# Design review: a nanobody against a Deltaproteobacteria zinc-finger protein

The target was the transcription factor zinc-finger domain-containing protein from a Deltaproteobacteria bacterium.

Target sequence: MKCPKCRSDTLADFNIDDVVVNRCSSCDGIWFDAHELSQLLAEDARQVAQLRRGSLREELDGKKGVCPRDHGELLRVYSAVDKSVIVDACPDCRGIWLDGGEFAKLFAARAS

Starting nanobody, numbered sequentially rather than by an antibody scheme: EVQLVESGGGLVQAGGSLRLSCVASGITLDDFWNAWYRQPPGNERDWVATIINDHTEYADSVKGRFTVSRDNAKNTLYLQMNSLEPEDTATYYCWDLMYNIWGQGTLVTVSS

Computed backbone of the complex, before any changes:
């Protein structure tokens, strides 16, 4: 499946605690279908340790993504301050794309 | 079902004030990410304000004039808008990260 941001054919199923997300092995970004992000943000740090890996590739940070389910343009949703977290959300299927490293930031913010 | 419903929009003179409400049902607005966006006529949605836990952030164009707040007992997100200008005319939407869900929007028209 094509990656929403880098467009490589490297977006593949990734199992975490009985939840299947899709991770791009090229850019470390993660696609969450509806409700998957909220499920995984509620897990223990050990359970989601593999999702907390990865780093942001700056050339992708400002790029608009393409939904891997309906091929529509993703809506960028972010806090403008510090650029600390930006998510790319599909308004139709309600899936969410996180660039590499962004899950770790959301996970840390949820825990506090 | 999970819903966000905005209200409080209307016609107001420049320099006036409005308070928008976003009532959640089927979910709890907790101390995670909630945001206000607006879509001016003929334009894309623009970020307005975010609240994460007790921290708030604002777009430069609304700083000092708009205040976002949350009342968890009422499961409601608010946007207090003061010193309104004609360029604030837009449909205002609230958003919840945990569910990637938007309200239907409430129209604000600021006349000169």
């Amino acid at each position: 499946m094509k990656c929403p941001k880098c467009r490589s054919d490297t977006l593949a199923d990734f199992n975490i605690d009985d939840v299947v997300v899709n991770r791009c092995s090229s850019c470390d970004g993660i696609w969450f279908d509806a409700h998957e992000l909220s499920q995984l943000l509620a897990e223990d740090a050990r359970q989601v340790a593999q999702l907390r890996r990865g780093s942001l590739r700056e050339e992708l940070d400002g790029k608009k993504g393409v939904c891997p389910r309906d091929h529509g343009e993703l809506l960028r949703v972010y806090s403008a301050v510090d650029k600390s977290v930006i998510v790319d959300a599909c308004p139709d299927c309600r899936g969410i794309w996180l660039d590499g490293g962004e899950f770790a930031k959301l996970f840390a913010a949820r825990a506090s | 079902e999970v819903q966000l419903v905005e209200s409080g929009g209307g016609l107001v003179q420049a320099g006036g004030s409005l308070r928008l409400s976003c009532v959640a049902s089927g979910i709890t607005l907790d101390d995670f990410w909630n945001a206000w966006y607006r879509q001016p006529p003929g334009n894309e949605r623009d970020w307005v304000a975010t609240i994460i836990n007790d921290h708030t952030e604002y777009a430069d164009s609304v700083k000092g004039r708009f205040t976002v707040s949350r009342d968890n007992a009422k499961n409601t997100l608010y946007l207090q808008m003061n010193s309104l200008e004609p360029e604030d005319t837009a449909t205002y939407y609230c958003w919840d990260l945990m569910y990637n869900i938007w309200g239907q929007g409430t129209l604000v028209t600021v006349s000169s």

Every structure and outcome described here was predicted, and none was measured.

## Trial 1: W33→F + Y99→N

The pair W33→F + Y99→N, in the binder's CDR1 and CDR3 respectively, was flagged for a large predicted affinity gain over the starting design. W33 had rested against target V85 and L106. The smaller F33 ring kept L106 and exchanged V85 for V77 and V87, suggesting a better fit to these nonpolar strand residues. Y99 had leaned on target H35, which N99 only grazed.

Elsewhere, binder W47 met target V77 and binder H55 met target V81, while binder N100 lost a hydrogen bond to the backbone of target G95. Neither change was tried alone, so the gain belonged to the pair. Both were carried forward as the baseline.

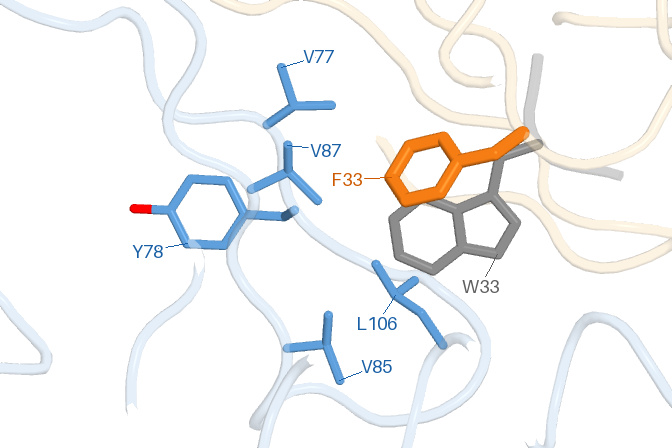
W33→F beside target V77, V85, V87 and L106, with the old side chain in gray, the new one in orange and target residues in blue. Dashes in these pictures mark polar contacts in a single prediction; the discussion ignores those that don't recur across predictions.

## Trial 2: E57→F

E57→F, within the binder's CDR2, was predicted to strongly disfavor binding. E57 had contacted target A80 and formed a salt bridge with target K83. The variant could not be placed reliably on the target, leaving its contacts unknown. Replacing a carboxylate with a bulky neutral ring probably removed a useful partner for the lysine. The baseline kept E57.

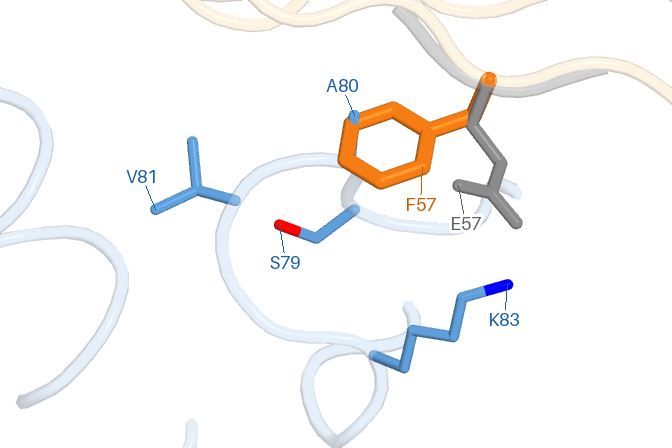
E57→F, overlaid on the earlier design's pose, near target S79, A80, V81 and K83.

## Trial 3: L97→F

In the predictions, L97→F in CDR3 appeared to compromise binding severely. Binder L97 had sat against L37 on a target helix, and no dependable binding arrangement emerged with F97. Since both side chains are hydrophobic, the likelier problem was shape: a broad, rigid ring may not have fitted where leucine did. The change was dropped.

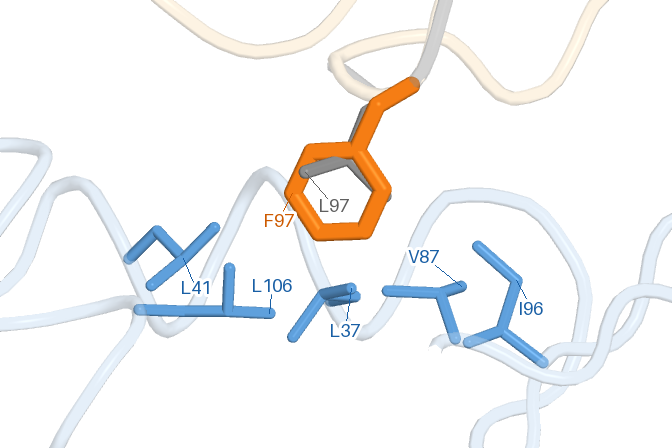
L97→F, superimposed on the earlier design's pose, among target L37, L41, V87, I96 and L106.

## Trial 4: I52→T

I52→T in CDR2 drew a flag for a large gain in computed affinity. Binder I52 had touched V81 in a target loop. T52 retained that contact, added target A80 and hydrogen-bonded to the A80 backbone. Threonine is branched like isoleucine but carries a hydroxyl, which plausibly suited a loop offering both small nonpolar side chains and accessible backbone.

Binder L97 also gained contact with target V87, and the backbone of binder N100 gained a hydrogen bond to target R94. T52 joined F33 and N99 in the new baseline.

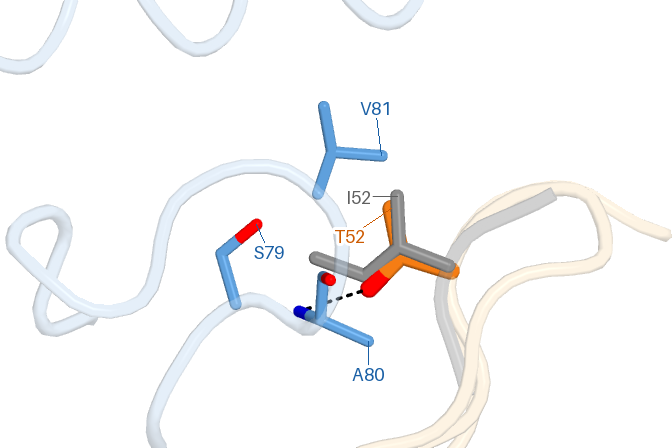
I52→T alongside target S79, A80 and V81.

## Trial 5: H55→Y

H55→Y in CDR2 had a roughly neutral influence on predicted binding. Binder H55 had lain against target A80 and V81, whereas Y55 reached only A80. Farther away, binder R45 formed a salt bridge with target D92, and binder N100 picked up target H35. These shifts may have offset one another, or each may have mattered little. With no clear advantage to tyrosine, the baseline retained H55.

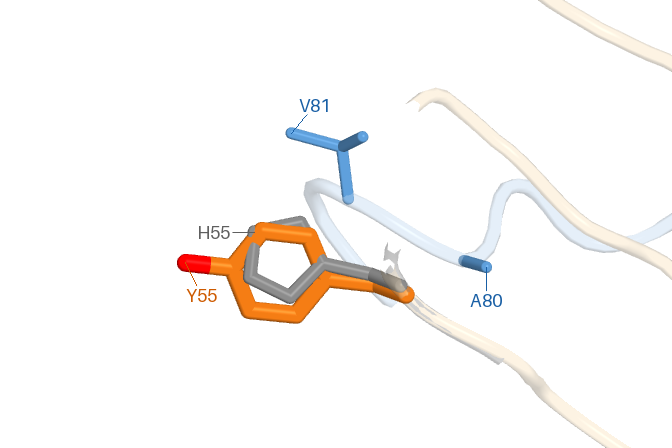
H55→Y next to target A80 and V81.

## Trial 6: A35→K

As modelled, A35→K in CDR1 appeared to weaken binding greatly. Binder A35 had made only glancing contact with target V77, and the lysine variant yielded no trustworthy complex. A long, charged side chain may have crowded this nonpolar surface or been buried without a partner. Sparse contact did not necessarily mean spare room. A35 stayed.

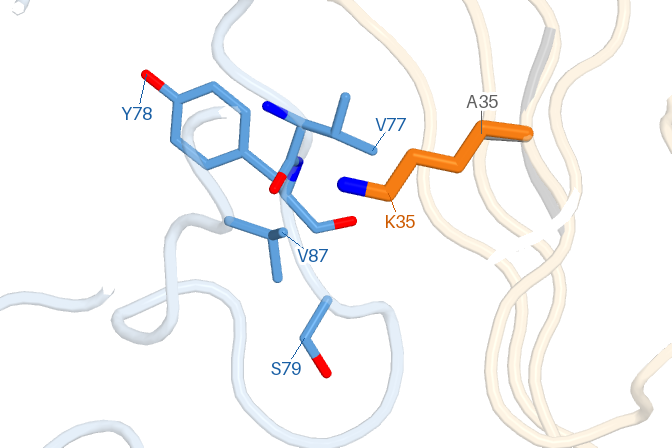
A35→K, laid over the earlier design's pose, near target V77, Y78, S79 and V87.

## Trial 7: F33→I

F33→I in CDR1 was flagged for a large predicted affinity loss. In the current baseline, binder F33 contacted target V77, S79, V87 and L106. I33 gave up all of these and touched V81 instead. Binder Y37, W47 and H55 also lost their respective contacts with target L75, V77 and V81.

Binder N100 gained hydrogen bonds to the backbone of target C90 and G95, plus contact with target I96, but these did not compensate. Hydrophobicity alone seemed insufficient at position 33, where the phenyl ring's shape and reach probably mattered. The baseline kept F33.

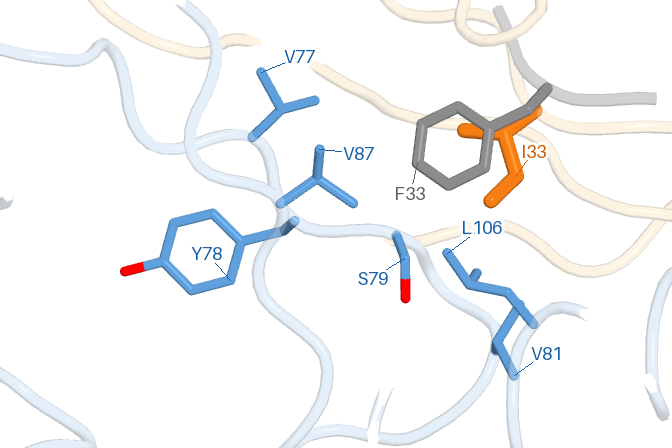
F33→I with target V77, S79, V81, V87 and L106.

## Trial 8: W95→F

W95→F in CDR3 was predicted to disfavor binding, plainly though not drastically. Binder W95 had spread across target V77, V87, A89 and I96, while F95 held only A89. Binder L97 also lost target V87.

A new salt bridge joined binder R45 to target E73, and binder T50 and W102 gained contacts with target A80 and V77, respectively. The net loss suggested that this wide hydrophobic patch needed the larger indole to cover it. W95 was retained.

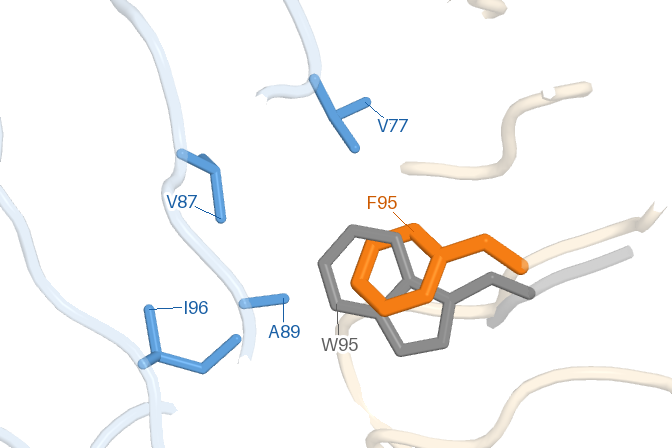
W95→F facing target V77, V87, A89 and I96.

## Trial 9: T50→N

By the calculations, T50→N in CDR2 appeared to compromise binding heavily. Binder T50 had both nestled against target Y78 and hydrogen-bonded to its backbone. N50 preserved the bond but not the packing. Binder F33 also lost target L106, and the backbone of binder N100 lost its hydrogen bond to target R94. The longer, more polar amide may have maintained its bond at the cost of shifting the binder. The baseline was unchanged.

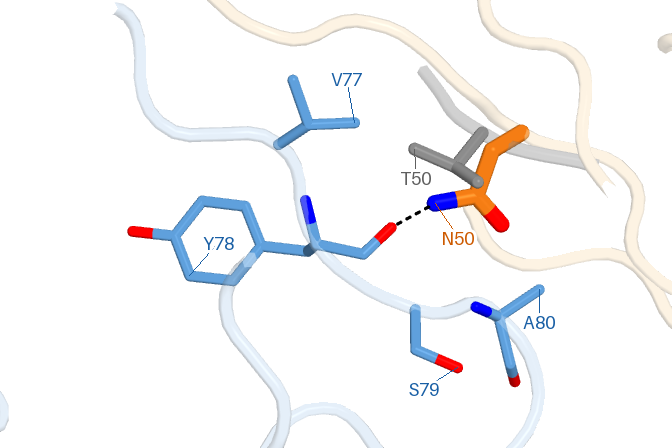
T50→N beside target V77, Y78, S79 and A80.

## Trial 10: F32→Y

The flag on F32→Y in CDR1 was a large loss of expected affinity. Binder F32 had lain along target helix residues L106, A109 and R110. Y32 contacted target L41 and R110 and formed a hydrogen bond to the L106 backbone.

Binder Y37 and N100 gained hydrogen bonds to the target backbone at V77 and G95, respectively, and N100 met target I96. However, binder Y37, W47 and T52 lost their respective packing against target L75, V77 and A80. Accommodating the added hydroxyl apparently cost more in nonpolar fit than the new bonds returned. F32 stayed.

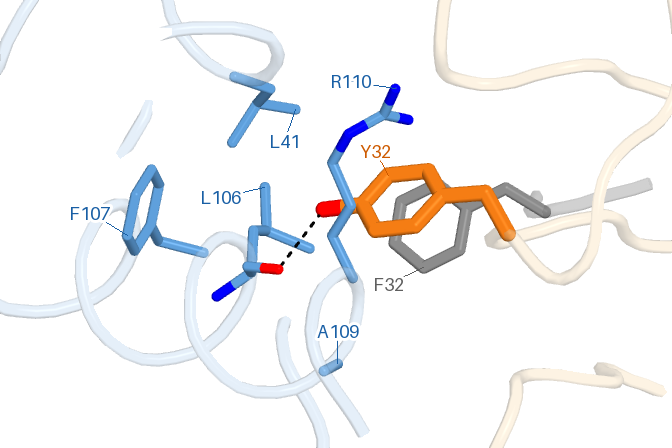
F32→Y among target L41, L106, F107, A109 and R110.

## Trial 11: N100→F

N100→F in CDR3 strongly disfavored binding in the model. Binder N100 had been tied to target R94 by hydrogen bonds involving the backbone of each residue. The variant's placement was too uncertain to assign contacts. A phenyl ring cannot replace an amide's hydrogen bonding, and its bulk may also have displaced the binder's backbone. The change was not kept.

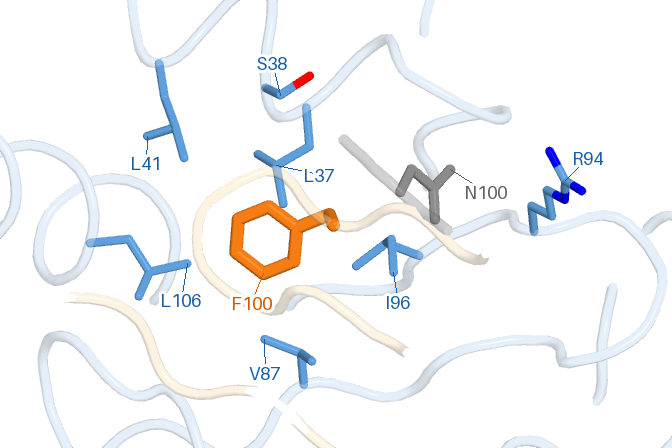
N100→F with target L37, S38, L41, V87, R94 and I96.

## Trial 12: F32→E

According to the predictions, F32→E in CDR1 appeared to impair binding severely. Binder F32 had contacted target L106, A109 and R110, but the glutamate variant found no convincing bound position. Although the arginine might seem to invite an acidic partner, this result and that of F32→Y suggested that the site preferred a wholly nonpolar side chain. The baseline again kept F32.

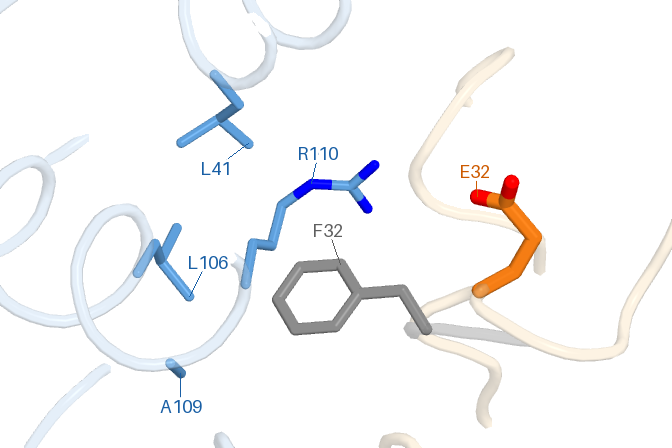
F32→E near target L41, L106, A109 and R110.

## Trial 13: F33→R + L97→I

F33→R + L97→I, in CDR1 and CDR3, was flagged for a large drop in computed affinity. Binder F33 had engaged target V77, S79, V87 and L106, while binder L97 had engaged target L37 and V87. No reliable complex was obtained for the variant.

Putting a charge into the largely hydrophobic site of F33 was a plausible cause, but the altered branching at position 97 could also have contributed. The trial could not separate them, and neither was carried forward.

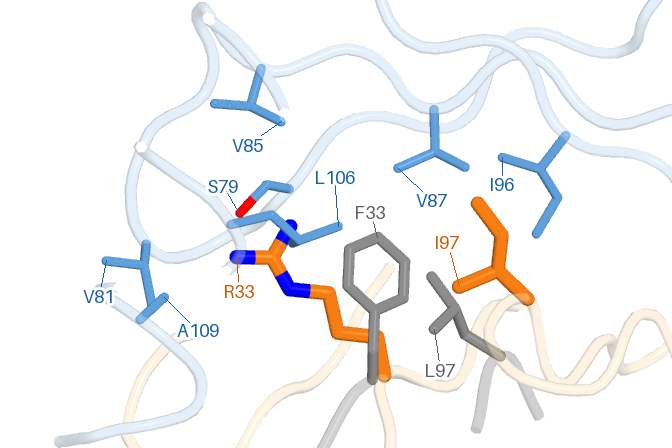
F33→R + L97→I, overlaid on the earlier design's pose, with target S79, V81, V85, V87, I96 and L106.

## Trial 14: T50→S

T50→S in CDR2 was predicted to disfavor binding, though less severely than T50→N. Binder S50 kept the hydrogen bond to the backbone of target Y78 but no longer packed against that residue, and no other contacts shifted. Serine is threonine without its methyl group, so the comparison pointed to that methyl as useful. Both substitutions at this position suggested that the hydrogen bond alone was not enough. T50 remained.

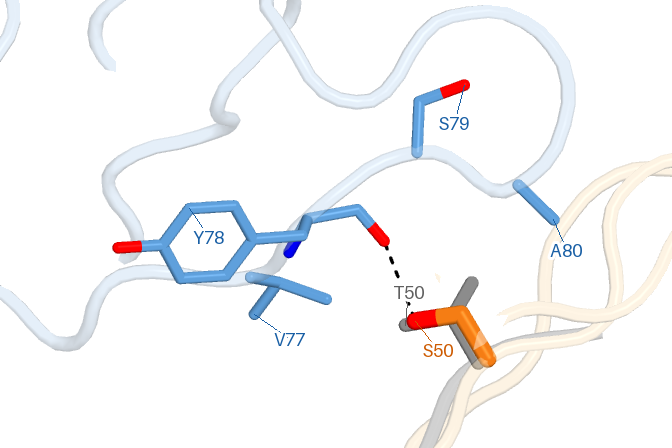
T50→S alongside target V77, Y78, S79 and A80.

## Trial 15: E57→R

As computed, E57→R in CDR2 appeared to undermine binding greatly. In this baseline, binder E57 lay against target A80 and K83, although the earlier salt bridge was not evident. The arginine variant could not be positioned with any certainty. Repulsion from K83 was a reasonable explanation, and together with E57→F it suggested a preference for an acid here. Both replacements were also larger, so crowding remained possible. E57 was retained.

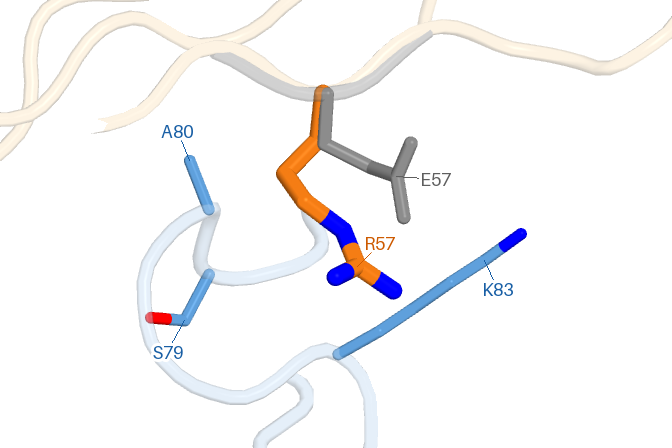
E57→R, superimposed on the earlier design's pose, beside target S79, A80 and K83.

## Trial 16: T52→V

T52→V in CDR2 drew a flag for a large predicted affinity loss. Binder V52 still touched target A80 and V81 but lacked the hydrogen bond from T52 to the A80 backbone. Binder T50 also lost its packing against target Y78. Binder K63 was no longer close to the like-charged target K83, but that relief did not rescue the design.

Valine is nearly the same shape as threonine, so this result and the gain from I52→T both implicated the hydroxyl. The baseline kept T52.

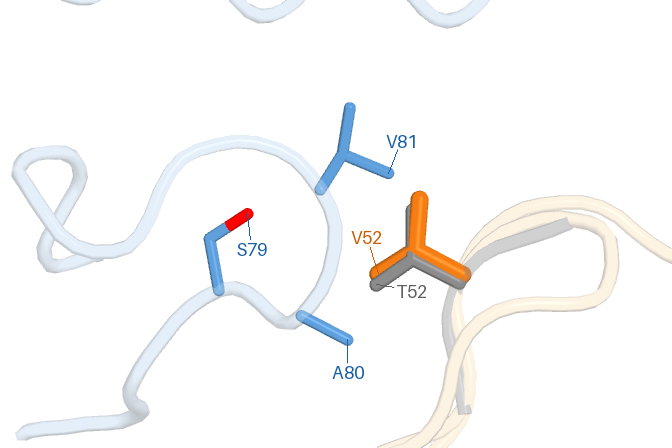
T52→V next to target S79, A80 and V81.

## The resulting design

The best design was the one from trial 4, carrying W33→F + I52→T + Y99→N. It was predicted to bind far better than the starting nanobody, and its interface was modelled with confidence.

Final sequence: EVQLVESGGGLVQAGGSLRLSCVASGITLDDFFNAWYRQPPGNERDWVATITNDHTEYADSVKGRFTVSRDNAKNTLYLQMNSLEPEDTATYYCWDLMNNIWGQGTLVTVSS

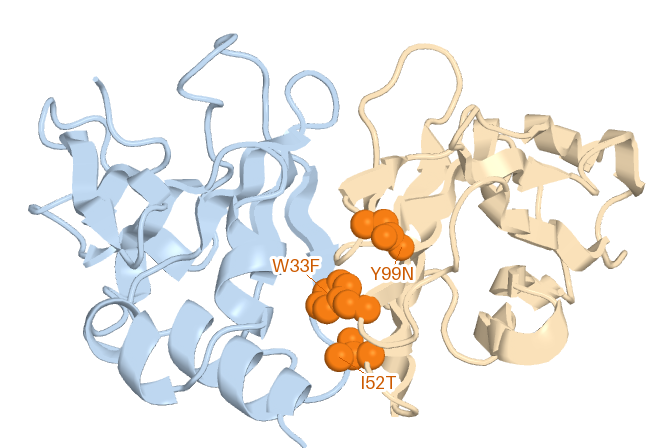
The whole final complex, with the target in pale blue, the binder in pale orange and the side chains that differ from the start as orange spheres.

## What this target wants from a binder

The predictions favored closely fitted hydrophobic side chains over the target's strands and adjoining helices. On the binder, that meant F33 against target V77, V87 and L106, and the broader W95 across target V77, V87, A89 and I96. Binder F32 suited the helix at target L106, A109 and R110, while binder L97 suited target L37 and V87. Phenylalanine outperformed isoleucine at position 33, but its advantage over tryptophan was seen only together with Y99→N.

Along target Y78 to V81, the predictions favored threonine at binder positions 50 and 52, where it both packed and hydrogen-bonded to the target backbone. The methyl seemed important at 50 and the hydroxyl at 52. They also favored binder E57 beside target K83 and binder N100 beside target R94. Binder position 55 accepted either histidine or tyrosine. Salt bridges from binder D30 to target R110 and from binder E44 to target K64 appeared in both the starting and final models, but their value went untested.

The predictions argued against charge at binder positions 32 and 35, a tyrosine hydroxyl at 32, a smaller ring at 95, a phenyl ring at 57, 97 or 100, and charge reversal at 57. New hydrogen bonds were favored where they preserved the existing hydrophobic fit, and did not make up for losing it.